The target was glutaredoxin from Tautonia: MRLPLLSRLLAPRARADHLVVTVYSRAECSCCDRARAVIEPRRLRHGFRVEVVDVDADPALAEAYGGLVPVVSVDGKVRFRGEVDPALLDRLLEAEADRKTHIQASS

The starting nanobody, numbered sequentially along its chain, was: QLQLVESGGGLVQAGGSMRLSCAASRNFFIILGGWHRQAPGKQRELVAKISHGITVAADSVKGRFTISRDNTKNTVYLQMNSLKVEDTAVYYCAAYEQFEFDAYWGQGTQVTVSS

Predicted structure:
């Protein structure tokens, strides 16, 4: 019996290592912590890159997002505010992995 | 009205270097910046993108091209080294601003690499 064969057929996770996920956050933010807890297992599974940006370190970000944290963008486009729905995040990541980059591929 | 303005393109010999700049026409905060390119007869492709601190580059340019930004000038740069004839294309910058659903795009700057 080839033990890895069934794992290969059932295991491949959609890879999305071309994506940058940005979490706009601030100190002492339980909602922000919950959002990151949803994102981190998906980061390990899909390989996308995550940065956490403290909005209070930049006056422009504090003005734009401070009352709205957590704000989660994927490649610059805001996709979640307040909380991250795990099922929606999973669908988004699978869709991004099924196509090349978010721009058209060249030959 | 916000516009992105590319500069720095032109003619360069293979193996040479060139730096592209992309600046906003007025002050705004760039959430994600990027460079794309389109060669004649081909579809536009991602070259590199940069968020606040993370960069991503296409496999075809890794190790040769470096994207960077200067937040104080709302400017994104593309340093292109070890240029090849295959890098010949129109280079477009793109940027997302906060709360925007679509990227802003520049008009493009020609880069021509001669052998």
């Amino acid at each position: 019996m080839r033990l890895p064969l069934l794992s290969r057929l059932l295991a491949p996770r959609a890879r999305a290592d071309h994506l940058v996920v940005t979490v706009y956050s601030r100190a002492e933010c339980s909602c922000c912590d919950r959002a990151r807890a949803v994102i981190e297992p998906r980061r390990l599974r899909h390989g996308f890159r995550v940065e956490v940006v403290d909005v209070d370190a930049d006056p422009a970000l504090a003005e734009a997002y401070g009352g709205l944290v957590p704000v989660v963008s994927v490649d610059g486009k805001v996709r979640f505010r307040g909380e991250v729905d795990p099922a929606l995040l999973d669908r988004l990541l699978e869709a991004e992995a099924d196509r090349k980059t978010h721009i058209q591929a060249s030959s | 009205q916000l516009q992105l303005v590319e500069s720095g393109g032109g003619l360069v010999q293979a193996g040479g270097s060139m730096r592209l700049s992309c600046a906003a026409s007025r002050n705004f905060f760039i959430i994600l910046g990027g460079w794309h390119r389109q060669a004649p007869g081909k579809q536009r492709e991602l070259v590199a993108k940069i968020s606040h601190g993370i960069t991503v580059a296409a496999d075809s340019v890794k190790g040769r091209f470096t994207i960077s930004r200067d937040n104080t000038k709302n400017t994104v740069y593309l340093q292109m080294n070890s240029l090849k004839v295959e890098d010949t294309a129109v280079y477009y910058c793109a940027a997302y601003e906060q709360f925007e659903f679509d990227a802003y795009w520049g008009q493009g700057t020609q880069v021509t690499v001669s052998s």

All structures and effects of sequence changes here were inferred from computer predictions, and none was measured.

The first step changed the binder's Leu32 to Asn, Tyr96 to Val and Phe99 to Met, and the predicted effect was far weaker binding. Leu32 in CDR1 had rested on target Asp75, while the two CDR3 rings covered target Gly76, Lys77 and the patch around Tyr65. The variant had no reliable placement, and no single substitution could be blamed.

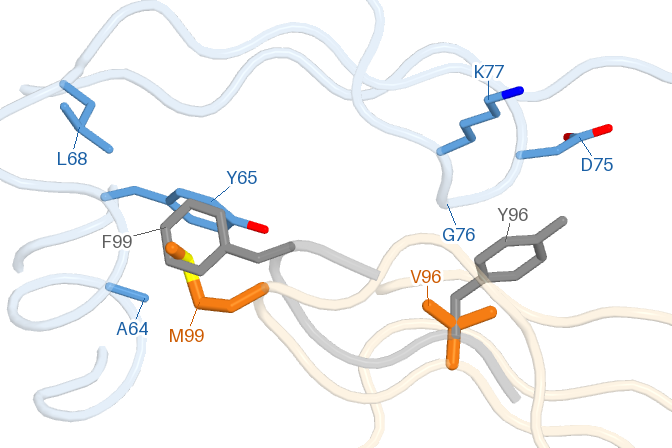
Phe99 to Met and Tyr96 to Val, with old side chains gray and new ones orange, near target Tyr65 and Lys77 in blue. These views use one predicted model apiece and draw its polar contacts as dashes; the text follows the consensus of the predictions, so the two can differ.

Lys49 to Arg, Phe99 to Val and Phe101 to Tyr, set against the start, gave far inferior predicted binding. Lys49 in CDR2 had formed a salt bridge with target Asp75 and a hydrogen bond to the backbone of target His18. Valine also removed an aromatic ring from CDR3, but the variant's position was too uncertain to reveal the cause.

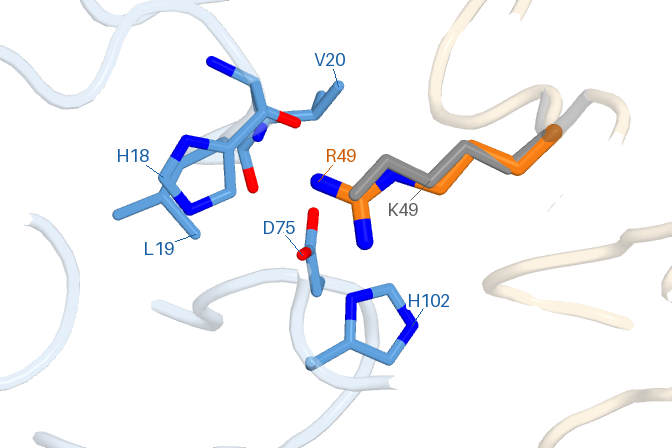
Lys49 to Arg, overlaid on the earlier pose, near target His18 and Asp75.

Lys49 to Glu, Ile54 to Arg and Phe101 to Trp greatly reduced predicted affinity. No dependable complex emerged, and repulsion was a plausible reason. Glutamate would have faced target Asp75, while arginine would have met target Arg49, where Ile54 of CDR2 had nestled against the strands.

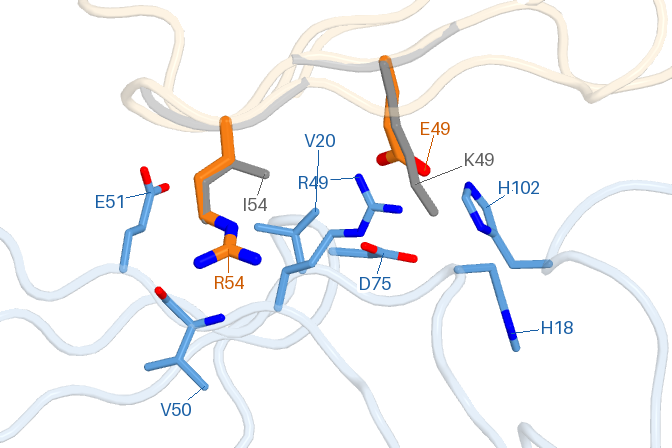
Ile54 to Arg and Lys49 to Glu, overlaid on the earlier pose, near target Arg49 and Asp75.

The expected effect of Phe29 to Asn, Lys49 to Arg and Thr55 to Asp was much weaker binding. Phe29 in CDR1 had lain against the target's helical Ala60 and Leu61, and the binder's Thr55 had made a backbone hydrogen bond to target Arg49. Without a trustworthy pose, the cause stayed open.

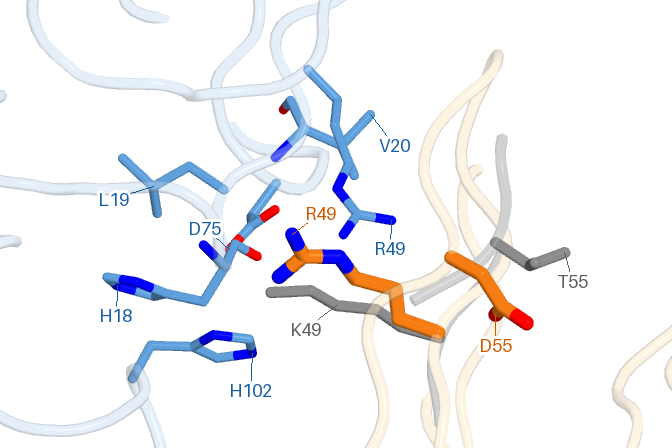
Lys49 to Arg and Thr55 to Asp, overlaid on the earlier pose, near target Asp75 and Arg49.

Compared with the start, Ile31 to Met, Ile54 to Glu and Tyr96 to His gave far poorer computed binding. The binder's Ile31 had only grazed the target, but Ile54 had sat among target Val20, Arg49, Val50 and Glu51. A carboxylate probably suited the valines and glutamate badly, though the variant could not be placed reliably.

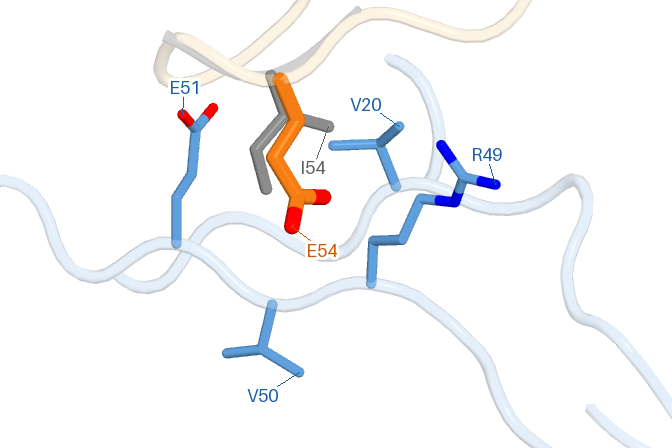
Ile54 to Glu, overlaid on the earlier pose, near target Val20 and Glu51.

Gly53 to Ser enhanced predicted affinity and was carried forward. This CDR2 position kept its backbone hydrogen bond to target Glu51 and added another through the new hydroxyl. That bond apparently outweighed the packing lost elsewhere, on target Asp58 and Ala64.

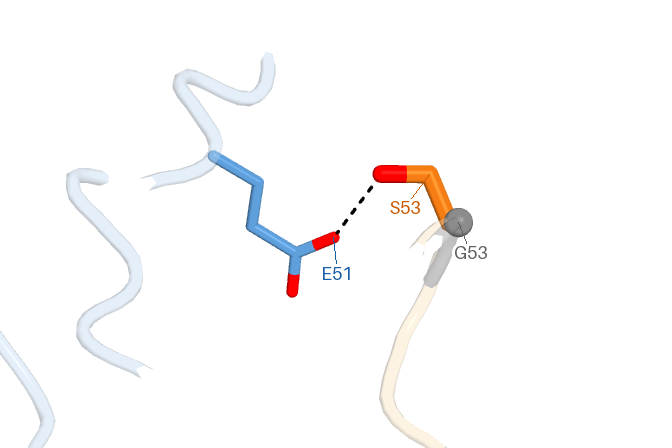
Gly53 to Ser beside target Glu51.

With Ile31 to Phe, Ser51 to Ile and Val56 to Asp, binding was expected to become far weaker. The binder's Ser51 had hydrogen-bonded to target Glu51, which an isoleucine side chain cannot do. The other substitutions altered residues touching target Gly76 and Arg49, and no convincing pose remained to separate the effects.

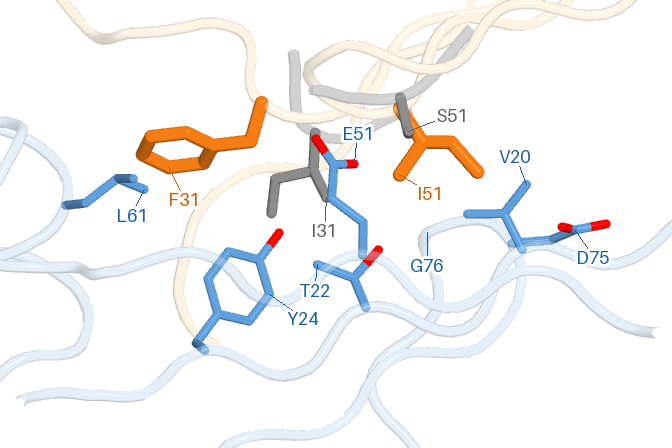
Ser51 to Ile and Ile31 to Phe near target Glu51 and Gly76.

Against the best design so far, Ser51 to Leu with Tyr96 to Ser was far inferior in modelled binding. Leucine removed the hydroxyl that had reached target Glu51, and serine removed the ring lying on target Gly76 and Lys77. At this step, either loss might have explained the lack of a clear pose.

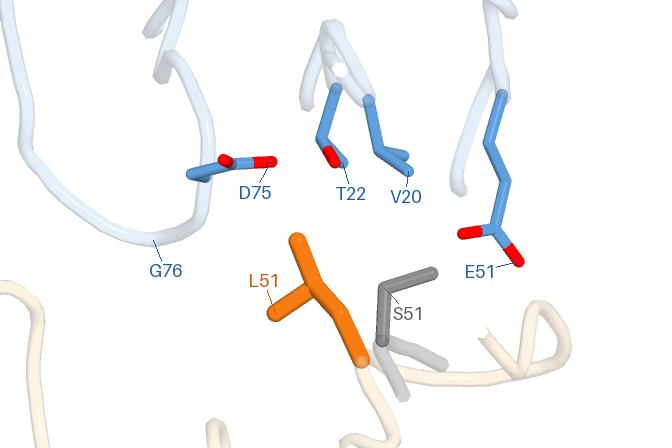
Ser51 to Leu near target Thr22 and Glu51.

Leu32 to Phe with Tyr96 to Arg was roughly neutral for predicted affinity and was not kept. Phenylalanine covered target Gly76 as well as Asp75. Arginine preserved the tyrosine's packing and hydrogen-bonded to the backbone of target Asp75 and Ser107. Packing lost on target Leu61 and Tyr65 may have cancelled these gains.

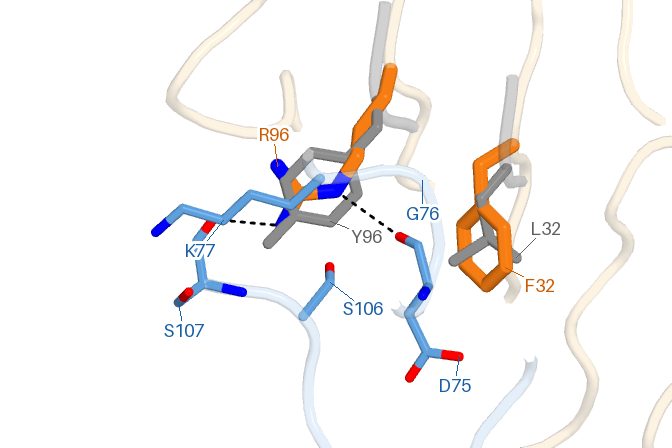
Tyr96 to Arg and Leu32 to Phe near target Asp75, Gly76 and Ser107.

The computed effect of Ser51 to Asn, Phe99 to Trp and Phe101 to Asp was much weaker binding. The old residues had met target Glu51, Tyr65 and Lys77, respectively, and the new ones could not be located with confidence. Asparagine, although polar, may have been too large to stand in for serine.

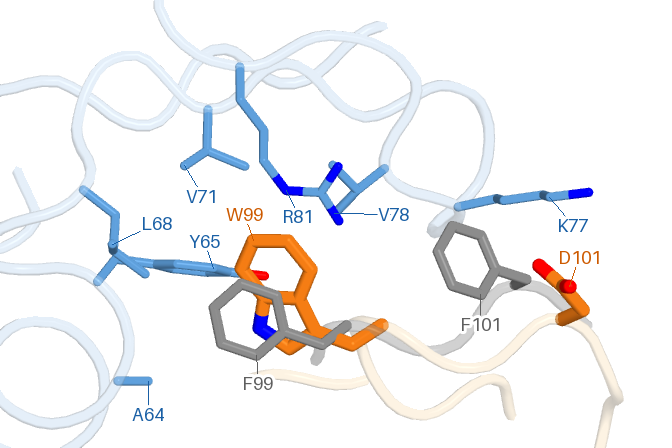
Phe99 to Trp and Phe101 to Asp near target Tyr65 and Lys77.

Phe29 to Tyr, Lys49 to Arg and Phe99 to Tyr fell below the best design so far in predicted binding. Arginine retained the lysine's contacts, and the binder's Tyr29 gained a hydrogen bond to target Asp58. However, the binder shifted, and its Tyr99 touched target Ala64 in place of Tyr65 and Leu68, perhaps a poorer fit overall.

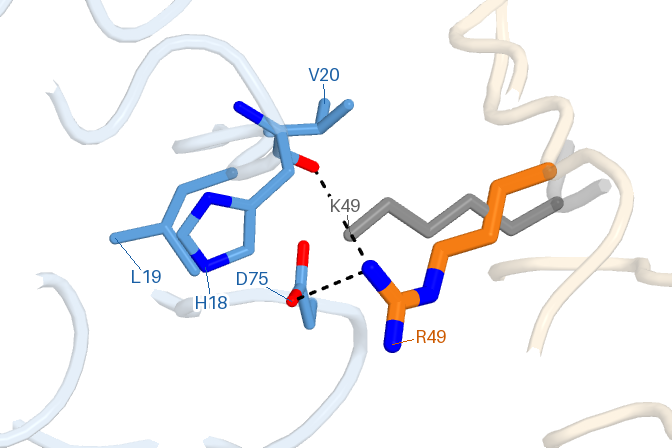
Lys49 to Arg near target His18 and Asp75.

Tyr96 to Ser alone left predicted affinity about the same and was not adopted. Serine made no lasting contact, so the ring's packing on target Gly76 and Lys77 seemed dispensable. This pointed to Ser51 to Leu as the damaging half of the earlier pair.

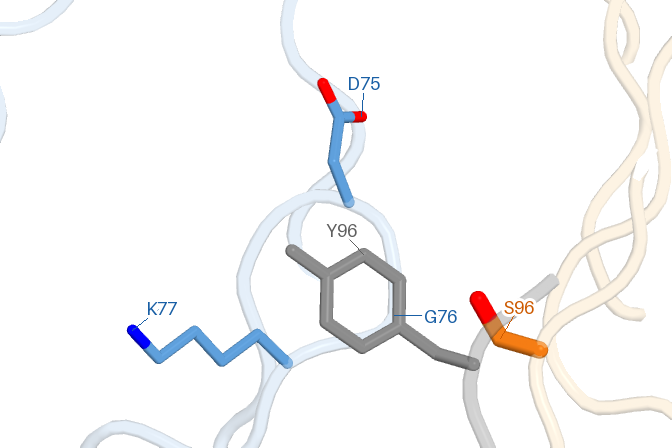
Tyr96 to Ser near target Gly76 and Lys77.

Leu32 to Gln, Ile54 to Gly and Tyr96 to Ser were predicted to weaken binding greatly. No credible pose was found. Since the serine had been tolerated alone, the likelier cause was the loss of nonpolar packing on target Asp75, on the strands around target Val20 and Val50, or both.

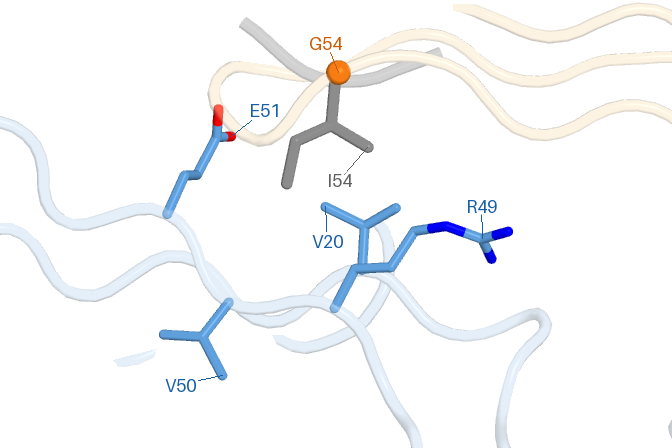
Ile54 to Gly, overlaid on the earlier pose, near target Val20 and Val50.

Beside the best design so far, Ser51 to Arg with His52 to Thr showed far inferior computed binding. His52 in CDR2 had hydrogen-bonded to target Tyr24, made a backbone bond to target Glu51 and leaned on target Val53. Threonine may have been too short and arginine too bulky, but the variant's placement was uncertain.

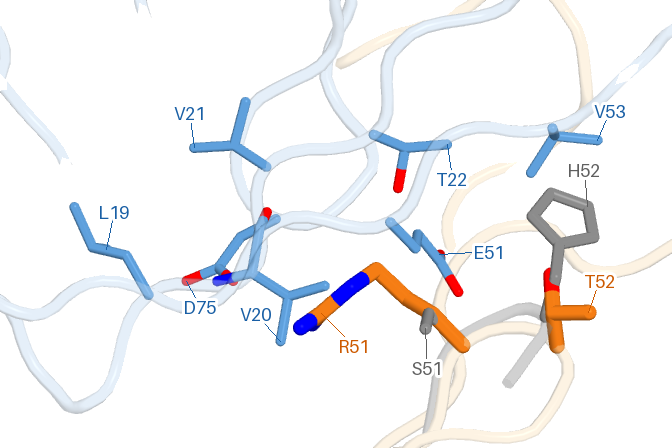
His52 to Thr and Ser51 to Arg, overlaid on the earlier pose, near target Glu51 and Val53.

Phe29 to Ile with Phe101 to Glu raised predicted affinity, and both were kept. Isoleucine preserved the packing on target Ala60 and Leu61, while glutamate only brushed target Lys77, where the ring had rested. A negative charge near that lysine may have helped, but no salt bridge appeared, and the contacts did not explain the gain.

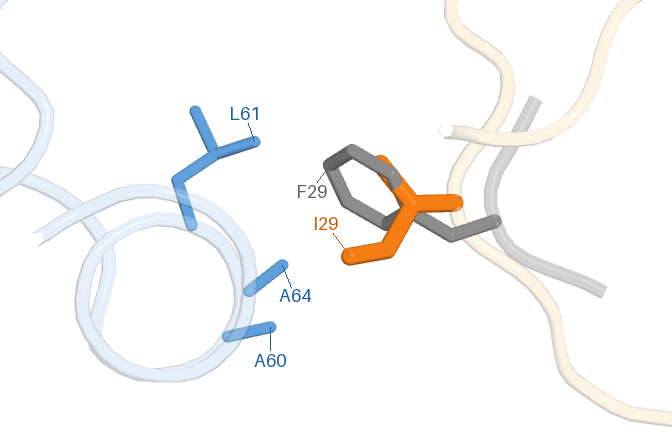
Phe29 to Ile near target Ala60 and Leu61.

The expected result of Leu32 to Tyr with Ser53 to Thr was weaker binding. Tyrosine added a hydrogen bond to target Asp75, and threonine kept the bonds to target Glu51. Yet the binder's Ile29 lost target Ala60, and its Ile31 lost target Tyr65 and Gly76, suggesting that the added bulk had nudged CDR1 away.

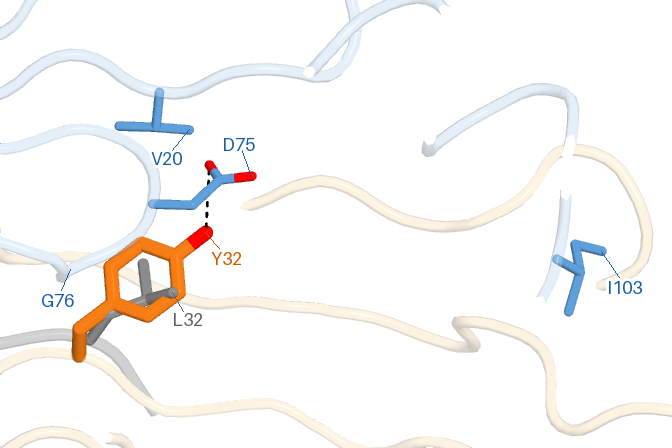
Leu32 to Tyr near target Asp75 and Gly76.

Ala94 to Val, Glu97 to Asp and Gln98 to Ile, set against the best design so far, gave superior predicted binding and were retained. Of these CDR3 positions, only 98 steadily touched the target. Glutamine had met just target Tyr65, whereas isoleucine spanned Leu61, Ala64 and Tyr65 and made a backbone hydrogen bond to that tyrosine. A nonpolar side chain plausibly suited this helix face, though it was never tested alone.

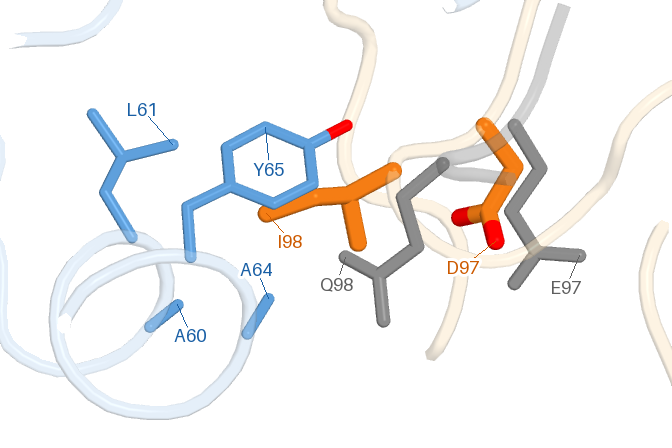
Gln98 to Ile and Glu97 to Asp with target Leu61, Ala64 and Tyr65.

Ile54 to Asn with Glu101 to Gly sharply reduced modelled affinity. Asparagine hydrogen-bonded to target Glu51 but gave up packing on it and on target Val50, and the binder's Phe99 left target Ala64. Even a new salt bridge from binder Asp102 to target Lys77 apparently could not compensate.

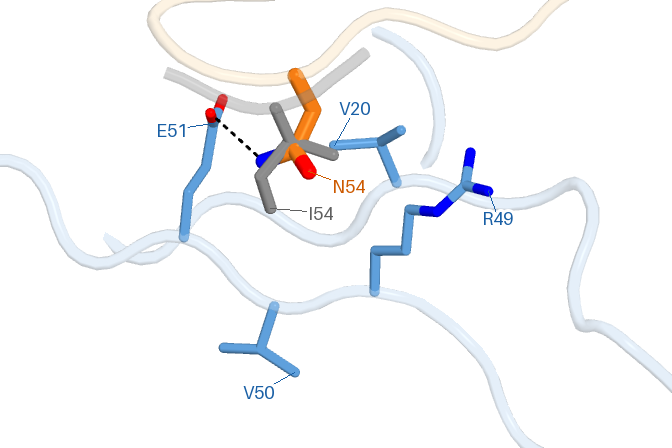
Ile54 to Asn near target Val50 and Glu51.

The predicted effect of Leu32 to Lys with Glu101 to Asp was far weaker binding. Lysine might have paired with target Asp75, where leucine had rested, but no reliable complex formed. Perhaps a second positive charge was unwelcome where the binder's Lys49 already served, although the shorter acid near target Lys77 could also have contributed.

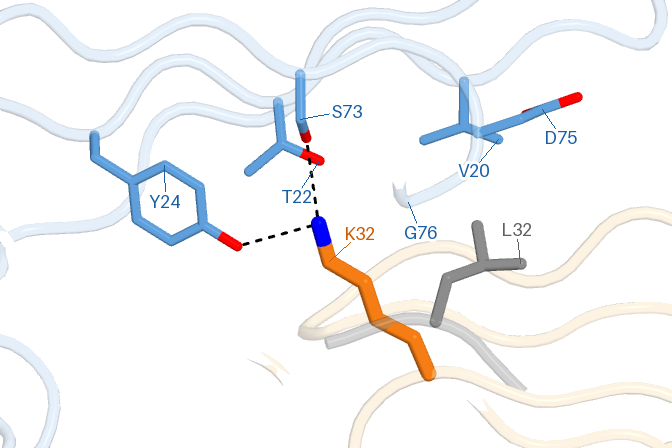
Leu32 to Lys near target Asp75 and Gly76.

The best design overall carried Phe29 to Ile, Gly53 to Ser, Ala94 to Val, Glu97 to Asp, Gln98 to Ile and Phe101 to Glu, and was predicted to bind far better than the start: QLQLVESGGGLVQAGGSMRLSCAASRNFIIILGGWHRQAPGKQRELVAKISHSITVAADSVKGRFTISRDNTKNTVYLQMNSLKVEDTAVYYCVAYDIFEEDAYWGQGTQVTVSS

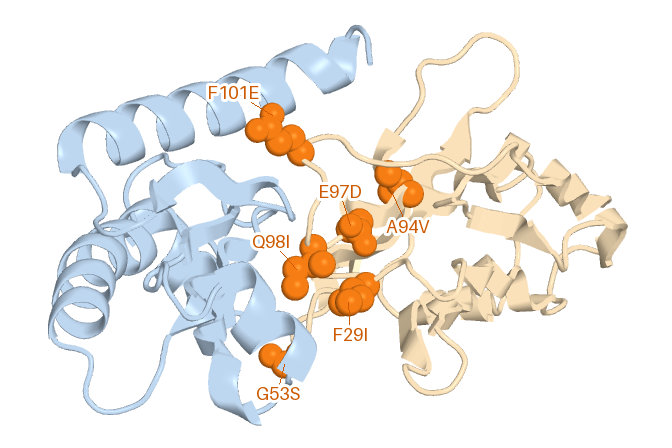
The final complex, with the target pale blue, the binder pale orange and the changed side chains as orange spheres.

The predictions favored a binder whose CDR2 lay along the target's strands, with small hydroxyl side chains at 51 and 53 for target Glu51, histidine at 52 for target Tyr24, and nonpolar isoleucine at 54 against target Val20 and Val50. They also favored the binder's Lys49 and Leu32 at target Asp75, and its hydrophobic Ile98 and Phe99 on the target helix around Ala64. Binder position 96 was more forgiving.

The changes to avoid, mostly judged from combined substitutions, were larger residues at binder position 51, polar or charged residues at 32 and 54, glycine at 54 and charge reversal at 49. An extra hydrogen bond was favored when a small side chain supplied it and the CDR2 packing survived, but several variants gained such bonds, lost packing and fared no better.